# Designing an antibody against an actinomycete ferredoxin

An aspartate on a short helix marks this site on the target, a ferredoxin from Actinomycetes. The starting antibody Fv reaches it with both its heavy chain (HC) and its light chain (LC). Nothing here is measured in a lab: structures and outcomes alike are computed.

Target sequence: MKVHVDFDRCASSGTCVQLVPDVFELGDDGYLYLRDEEPDEDLRDDLDEAAEACPTDAISILEA

Starting design: VH: EVQLVESGGGLVQPGGSLRLSCAASGFTFSDYAIHWVRQAPGKGLEWVASIYDSLGLTYYADSVKGRFTISADTSKNTAYLQMNSLRAEDTAVYYCARKLEDTPGGDGFAYWGQGTLVTVSS VL: DIQMTQSPSSLSASVGDRVTITCRASQSIYSYLAWYQQKPGKAPKLLIYSSDNLASGVPSRFSGSRSGTDFTLTISSLQPEDFATYYCQQSGSMVRTFGQGTKVEIK

Predicted complex (target, then binder):
Amino acid sequence: MKVHVDFDRCASSGTCVQLVPDVFELGDDGYLYLRDEEPDEDLRDDLDEAAEACPTDAISILEA
Amino acid sequence: EVQLVESGGGLVQPGGSLRLSCAASGFTFSDYAIHWVRQAPGKGLEWVASIYDSLGLTYYADSVKGRFTISADTSKNTAYLQMNSLRAEDTAVYYCARKLEDTPGGDGFAYWGQGTLVTVSS
Amino acid sequence: DIQMTQSPSSLSASVGDRVTITCRASQSIYSYLAWYQQKPGKAPKLLIYSSDNLASGVPSRFSGSRSGTDFTLTISSLQPEDFATYYCQQSGSMVRTFGQGTKVEIK
């Protein structure tokens, strides 16, 4: 699977980092960064939860 | 059909102000960010600012922070760029742009206006 | 800000040549890179998005590729209408940046 972040919609809330720290990181500048653009399928449930919890719907889960 | 039309360019002295408009049509304005990109004569492209009005999100390039303000009026499908404390290096054609409608996985500006020229000269 | 180093700044080529243009990002931008073509007096035209996806209506002689933070635009057989300036653009952060441009001229 492939993770996409729409940076036009990103409020950098930190919620996705708390839910999936292996995939998301909050930088020193306060902005969201991806650690892993194509994570293992065993993270799918956590990633679906992070996408659902995003207040601006900035995170999309795509099939590779 | 998606259309973006810039207006408001002109000649202004250093230290002056100017407001640009980007009139949008052919899409749901509230579903997209509007971007401003400029190009100095004979030079490359420089991203300036963006607004996602329905989400209350604005972003600026460092070169314009504190001097430029981006805003929008969704009822008029129009974005604005208020440019204050203008400098000679702000001389450019200013484009507004929007991303491709169905690009989860990529951020390409598929739609551009014709551009409006801003000349800052004493 | 993420710096995009584009090379070469200009090149001369003949119709039928294979042309390769590169951009290097100063940090990871993932696959979030677009390529544009611009002709004098016109707005840029999107060619490639997400590093290797061809935009609608763009000829298949254009292709994009990625290796880490290095990105390549390739024109497999240059046509007369391809003489233009090409830009890369990253969107791996909230602040977008463009490469400096590559002018492709007729030899």

The aspartate is Asp8. Antibody residues are marked HC or LC and numbered sequentially along each chain; unmarked residues belong to the target. Each candidate makes a change to the current lead, initially the starting design, and is compared with it.

## CDR-H2 beside Arg9

Would the antibody bind better or worse after HC L55F?

Prediction: Neither, it should be similar. Leucine rests against the target's Arg9 and Thr56, and phenylalanine does the same. The ring finds no new partner, and leucine stays.

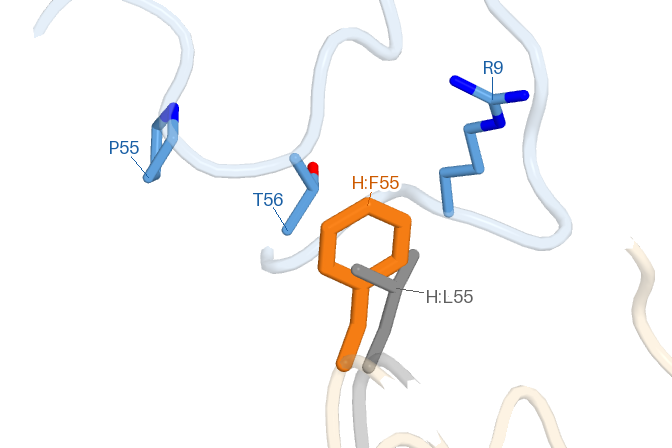
HC L55F near Arg9, Pro55 and Thr56, with the old side chain gray, the new one orange and target residues blue. Only one of the repeated predictions is pictured each time, with dashes for its possible hydrogen bonds; a bond that most other predictions lack is treated as absent in the text.

What is the binding outcome of HC L55W?

Prediction: Essentially unchanged binding. Tryptophan also lies against Arg9 and Thr56, while HC Tyr52 loses its hydrogen bond to Arg9. This spot seems to accept bulk without rewarding it, so the current lead stands.

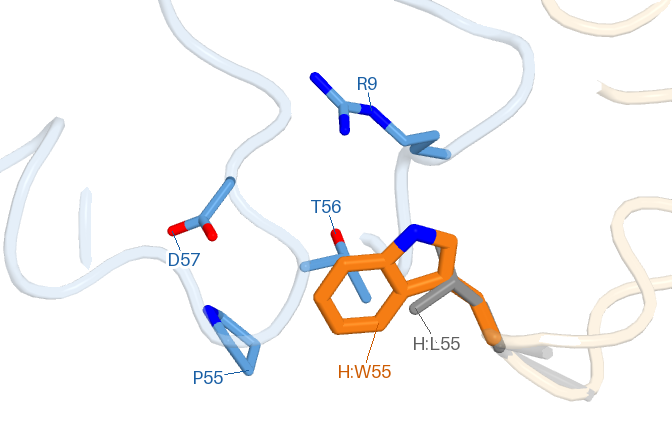
HC L55W beside target Arg9, Pro55, Thr56 and Asp57.

## CDR-L1 along the Leu34–Glu37 stretch

Does LC Y30M hurt or help binding?

Prediction: It helps greatly. Tyrosine contacts Phe7, Leu34 and Glu37 and hydrogen-bonds to the Leu34 backbone. Methionine gives up that bond and Phe7 but lies along Leu34, Arg35, Asp36 and Glu37, while LC Ser93 gains contact with Tyr33. A flexible side chain may follow this stretch better than a rigid ring. This candidate becomes the current lead.

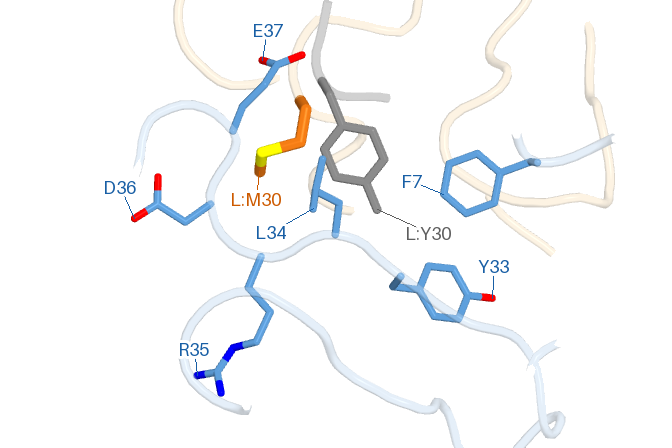
LC Y30M with target Phe7 and the stretch from Tyr33 to Glu37.

## Around Phe7, Asp8 and the nearby strands

Would binding be better or worse with HC H35Y?

Prediction: Worse, apparently. This CDR-H1 histidine hydrogen-bonds to Asp8. Tyrosine also makes such a bond and presses against the aspartate, but LC Met94 loses contact with Cys10. The larger ring may nudge the interface out of line, and histidine stays.

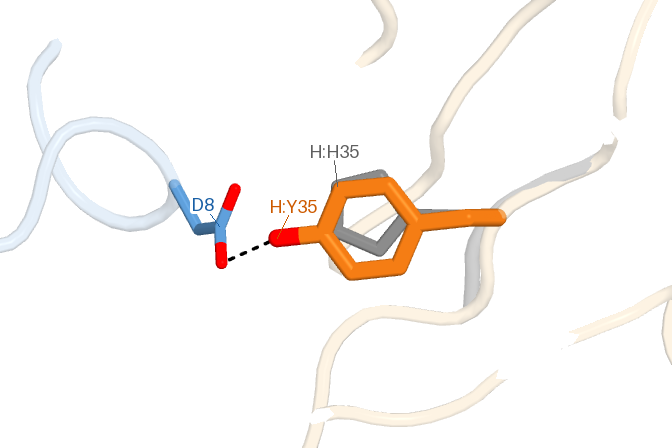
HC H35Y next to target Asp8.

How does binding fare with LC S93N?

Prediction: About the same. In CDR-L3, serine touches Tyr33; asparagine adds a hydrogen bond to it and reaches Tyr31. The extra contacts bring no clear predicted gain, so the change is not kept.

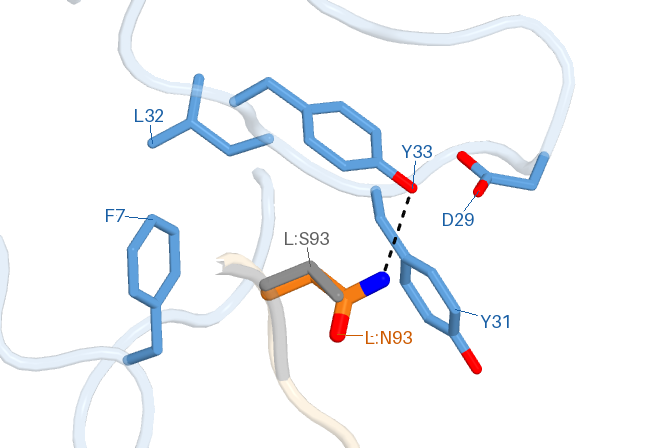
LC S93N near target Tyr31, Leu32 and Tyr33.

Does LC R96V hurt or help?

Prediction: It hurts badly. The CDR-L3 arginine forms a salt bridge with Asp8, which short, nonpolar valine cannot do. No reliable bound arrangement emerges, so blaming the lost bridge is an inference. Arginine stays.

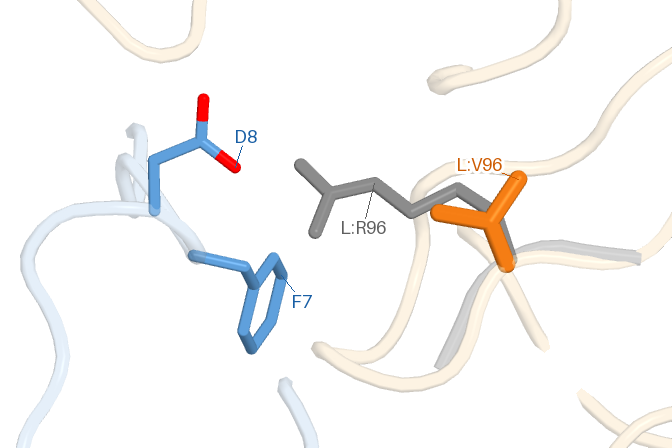
LC R96V laid onto the earlier design's pose, beside target Phe7 and Asp8.

Would the antibody bind better or worse after LC Y32R?

Prediction: Far worse, apparently. This CDR-L1 tyrosine nestles against His4, Phe7 and Leu34 and hydrogen-bonds to the Val5 backbone. With arginine, the antibody's placement becomes uncertain. A flexible, charged side chain probably cannot replace a flat ring on this partly nonpolar patch, and the change is dropped.

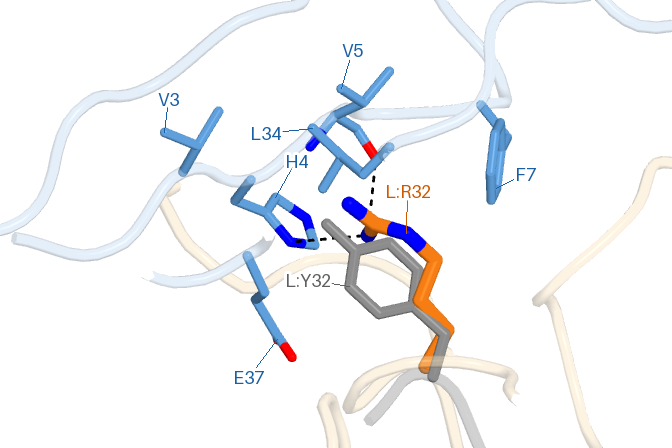
LC Y32R among target His4, Val5, Phe7 and Leu34.

What does LC R96N do to binding?

Prediction: Severely impaired binding. Asparagine is polar but lacks the charge and reach that arginine brings to Asp8, and the complex cannot be modelled with confidence. Taken with valine, this suggests that the salt bridge matters. Arginine stays.

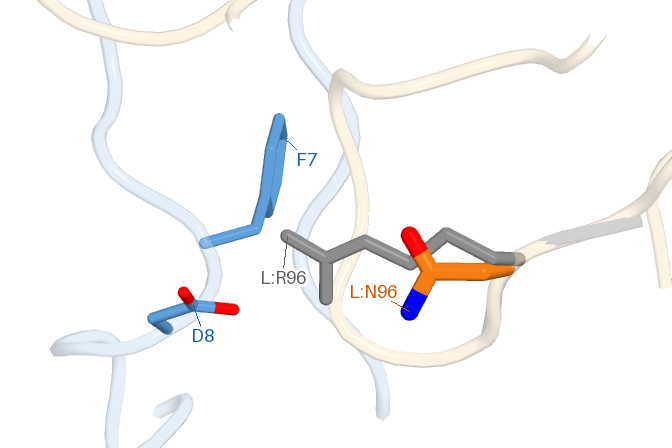
LC R96N overlaid on the earlier design's pose, with target Phe7 and Asp8.

Does HC A33K hurt or help binding?

Prediction: It hurts. Alanine in CDR-H1 sits against Asp8. Lysine keeps that contact and bonds to the aspartate's backbone, but HC Lys99 loses its salt bridge to Asp8, and LC Asp1 comes near the similarly charged Asp29. The added lysine seems to disturb an existing pairing and is not kept.

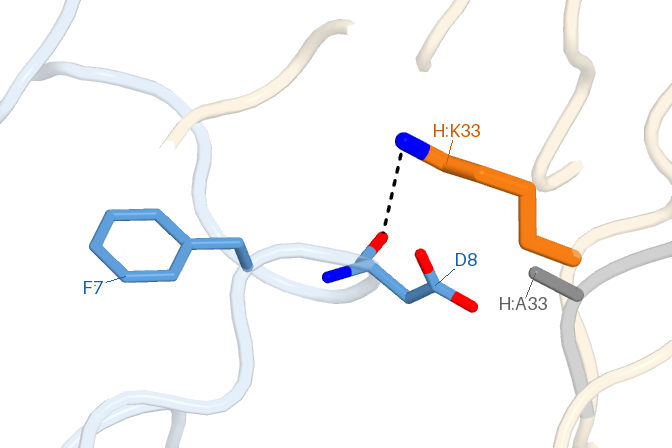
HC A33K near target Phe7 and Asp8.

Would binding be better or worse after HC A33T?

Prediction: Worse, it seems. Threonine touches Asp8 as alanine does, but HC Tyr52 loses its contact there. Since both larger replacements cost a neighbor an interaction with Asp8, space is probably tight. Alanine stays.

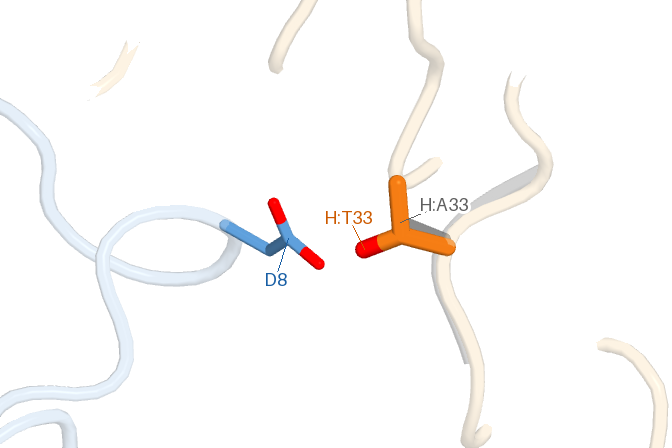
HC A33T beside target Asp8.

## CDR-H2 and CDR-H3

What is the binding outcome of HC L57N?

Prediction: Little or no difference. Leucine in CDR-H2 leans on Arg9 and Ala11. Asparagine instead hydrogen-bonds to the backbone of Asp8 and Arg9, and LC Met94 picks up Ser12. The trade of packing for polar contacts appears even, so the current lead stands.

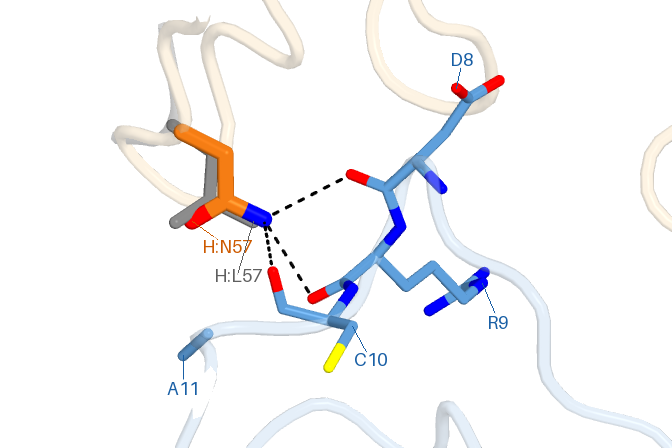
HC L57N along target Asp8, Arg9, Cys10 and Ala11.

Does HC P104Y hurt or help?

Prediction: Neither. Proline in CDR-H3 touches Leu62, whereas tyrosine finds no consistent partner on the target. The Leu62 contact probably contributes little, and proline stays.

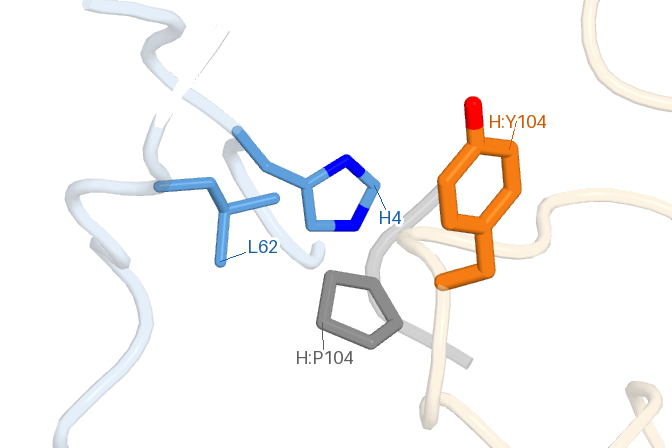
HC P104Y near target His4 and Leu62.

Would the antibody bind better or worse with HC K99H?

Prediction: Much worse, apparently. This CDR-H3 lysine forms salt bridges with Asp6 and Asp8 and lies against the latter. The candidate yields no trustworthy bound structure, plausibly because histidine, shorter and mostly neutral, cannot offset those acids. Lysine stays.

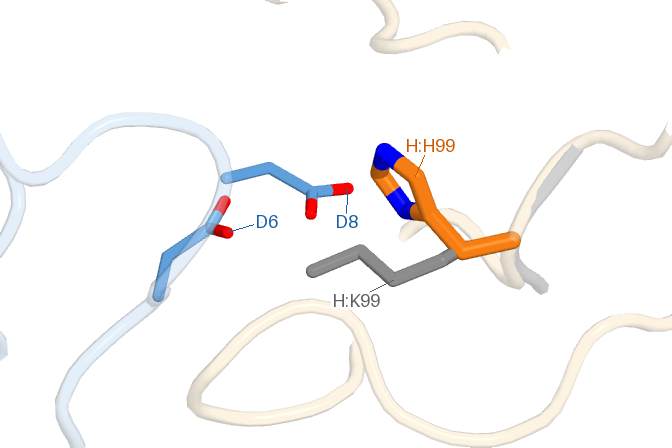
HC K99H laid onto the earlier design's pose, near target Asp6 and Asp8.

## CDR-L1 and CDR-L3 on the target's strands

How does binding fare with LC Y32F?

Prediction: Impaired binding. Phenylalanine keeps the contacts with Phe7 and Leu34 but loses His4 and the hydrogen bond to the Val5 backbone. LC Met94 also slips off Cys10. The loss is milder than with arginine, suggesting that ring and hydroxyl both contribute. Tyrosine stays.

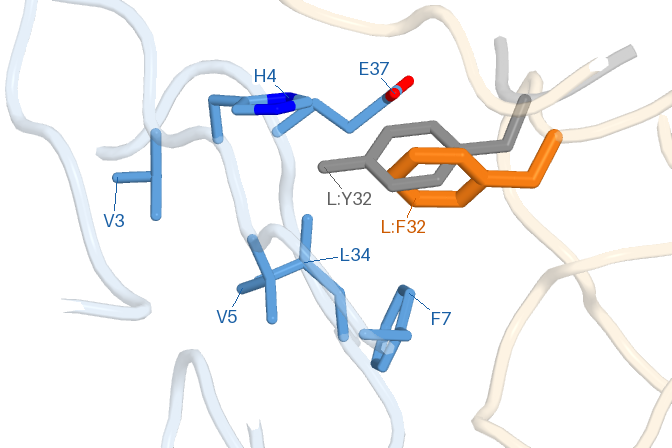
LC Y32F among target His4, Val5, Phe7 and Leu34.

Does LC Q27Y hurt or help binding?

Prediction: It helps. Glutamine in CDR-L1 only grazes Tyr33. Tyrosine settles against that ring and hydrogen-bonds to Glu25, so its aromatic face and hydroxyl both appear useful. This candidate becomes the current lead.

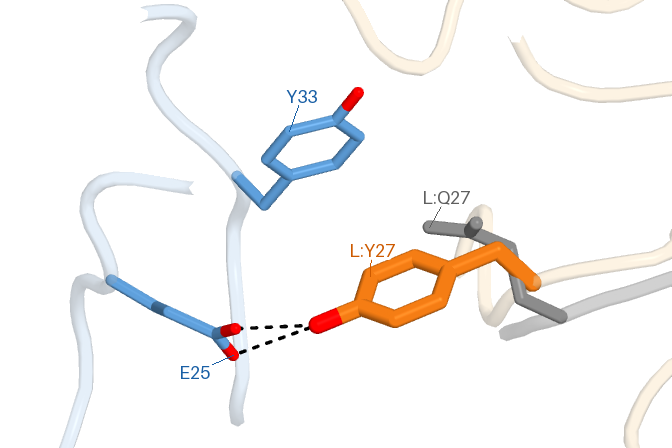
LC Q27Y with target Glu25 and Tyr33.

Would binding be better or worse after LC S93N in this current lead?

Prediction: Better. As before, asparagine keeps serine's contact with Tyr33, hydrogen-bonds to it and reaches Tyr31. The gain comes despite HC Asp102 approaching the like-charged Asp6. Asparagine's own contacts do not explain why the outcome differs now; perhaps LC Tyr27 steadies their shared partner, Tyr33. The change is carried forward.

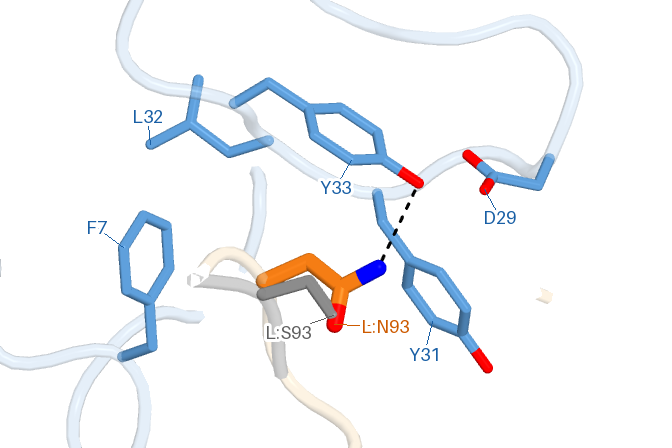
LC S93N beside target Asp29, Tyr31 and Tyr33.

What does LC M94Y do to binding?

Prediction: Sharply impaired binding. Methionine in CDR-L3 fits among Phe7, Cys10, Ser12, Tyr31 and Leu32. Tyrosine keeps these partners and adds hydrogen bonds to the side chain and backbone of Ser12, while HC Tyr59 loses contact with Tyr31. The contacts hardly explain so large a drop, though the rigid ring may crowd the site. Methionine stays.

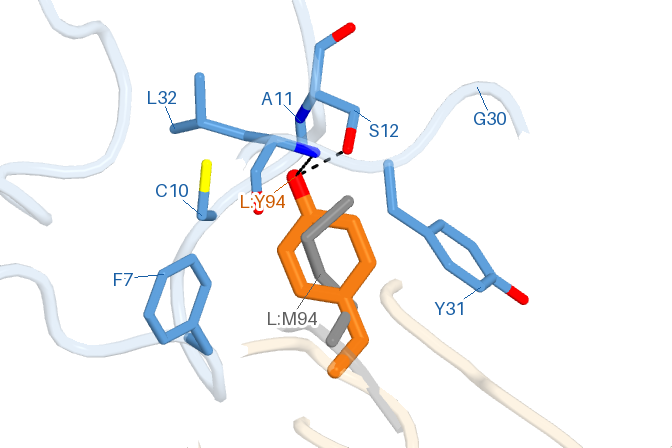
LC M94Y among target Phe7, Cys10, Ser12, Tyr31 and Leu32.

## The whole interface

The best design carries LC Y30M, LC Q27Y and LC S93N. It is predicted to bind far better than the start, and its interface is modelled with confidence.

Final design: VH: EVQLVESGGGLVQPGGSLRLSCAASGFTFSDYAIHWVRQAPGKGLEWVASIYDSLGLTYYADSVKGRFTISADTSKNTAYLQMNSLRAEDTAVYYCARKLEDTPGGDGFAYWGQGTLVTVSS VL: DIQMTQSPSSLSASVGDRVTITCRASYSIMSYLAWYQQKPGKAPKLLIYSSDNLASGVPSRFSGSRSGTDFTLTISSLQPEDFATYYCQQSGNMVRTFGQGTKVEIK

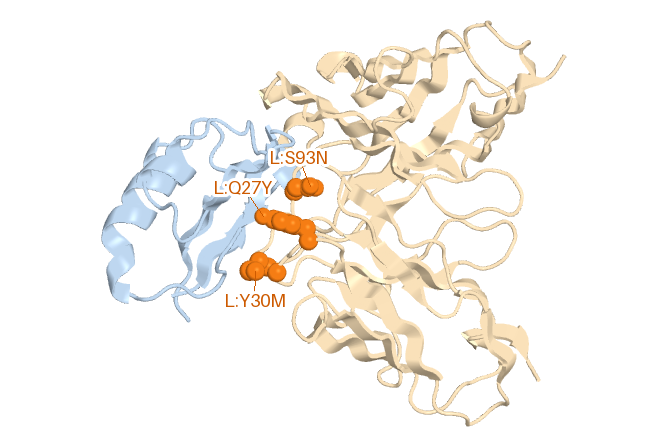
The final complex, with the target pale blue, the antibody pale orange and side chains that differ from the start as orange spheres.

The predictions favor long, positive side chains facing the target's acids: in the final design, LC Arg96 pairs with Asp8 and HC Lys99 with Asp6. Nearby, they prefer HC Ala33 and HC His35 to the larger residues tried.

On the target's strands and adjoining loops, they favor LC Tyr32 with its hydroxyl, flexible LC Met30 and LC Met94, and LC Tyr27 together with LC Asn93 around Tyr33. HC Leu55, HC Leu57 and HC Pro104 tolerate the replacements tried but gain nothing from them.

They argue against removing the positive charges, crowding Asp8, replacing LC Tyr32 or swapping LC Met94 for tyrosine. On this surface, extra hydrogen bonds alone are a poor guide to predicted binding.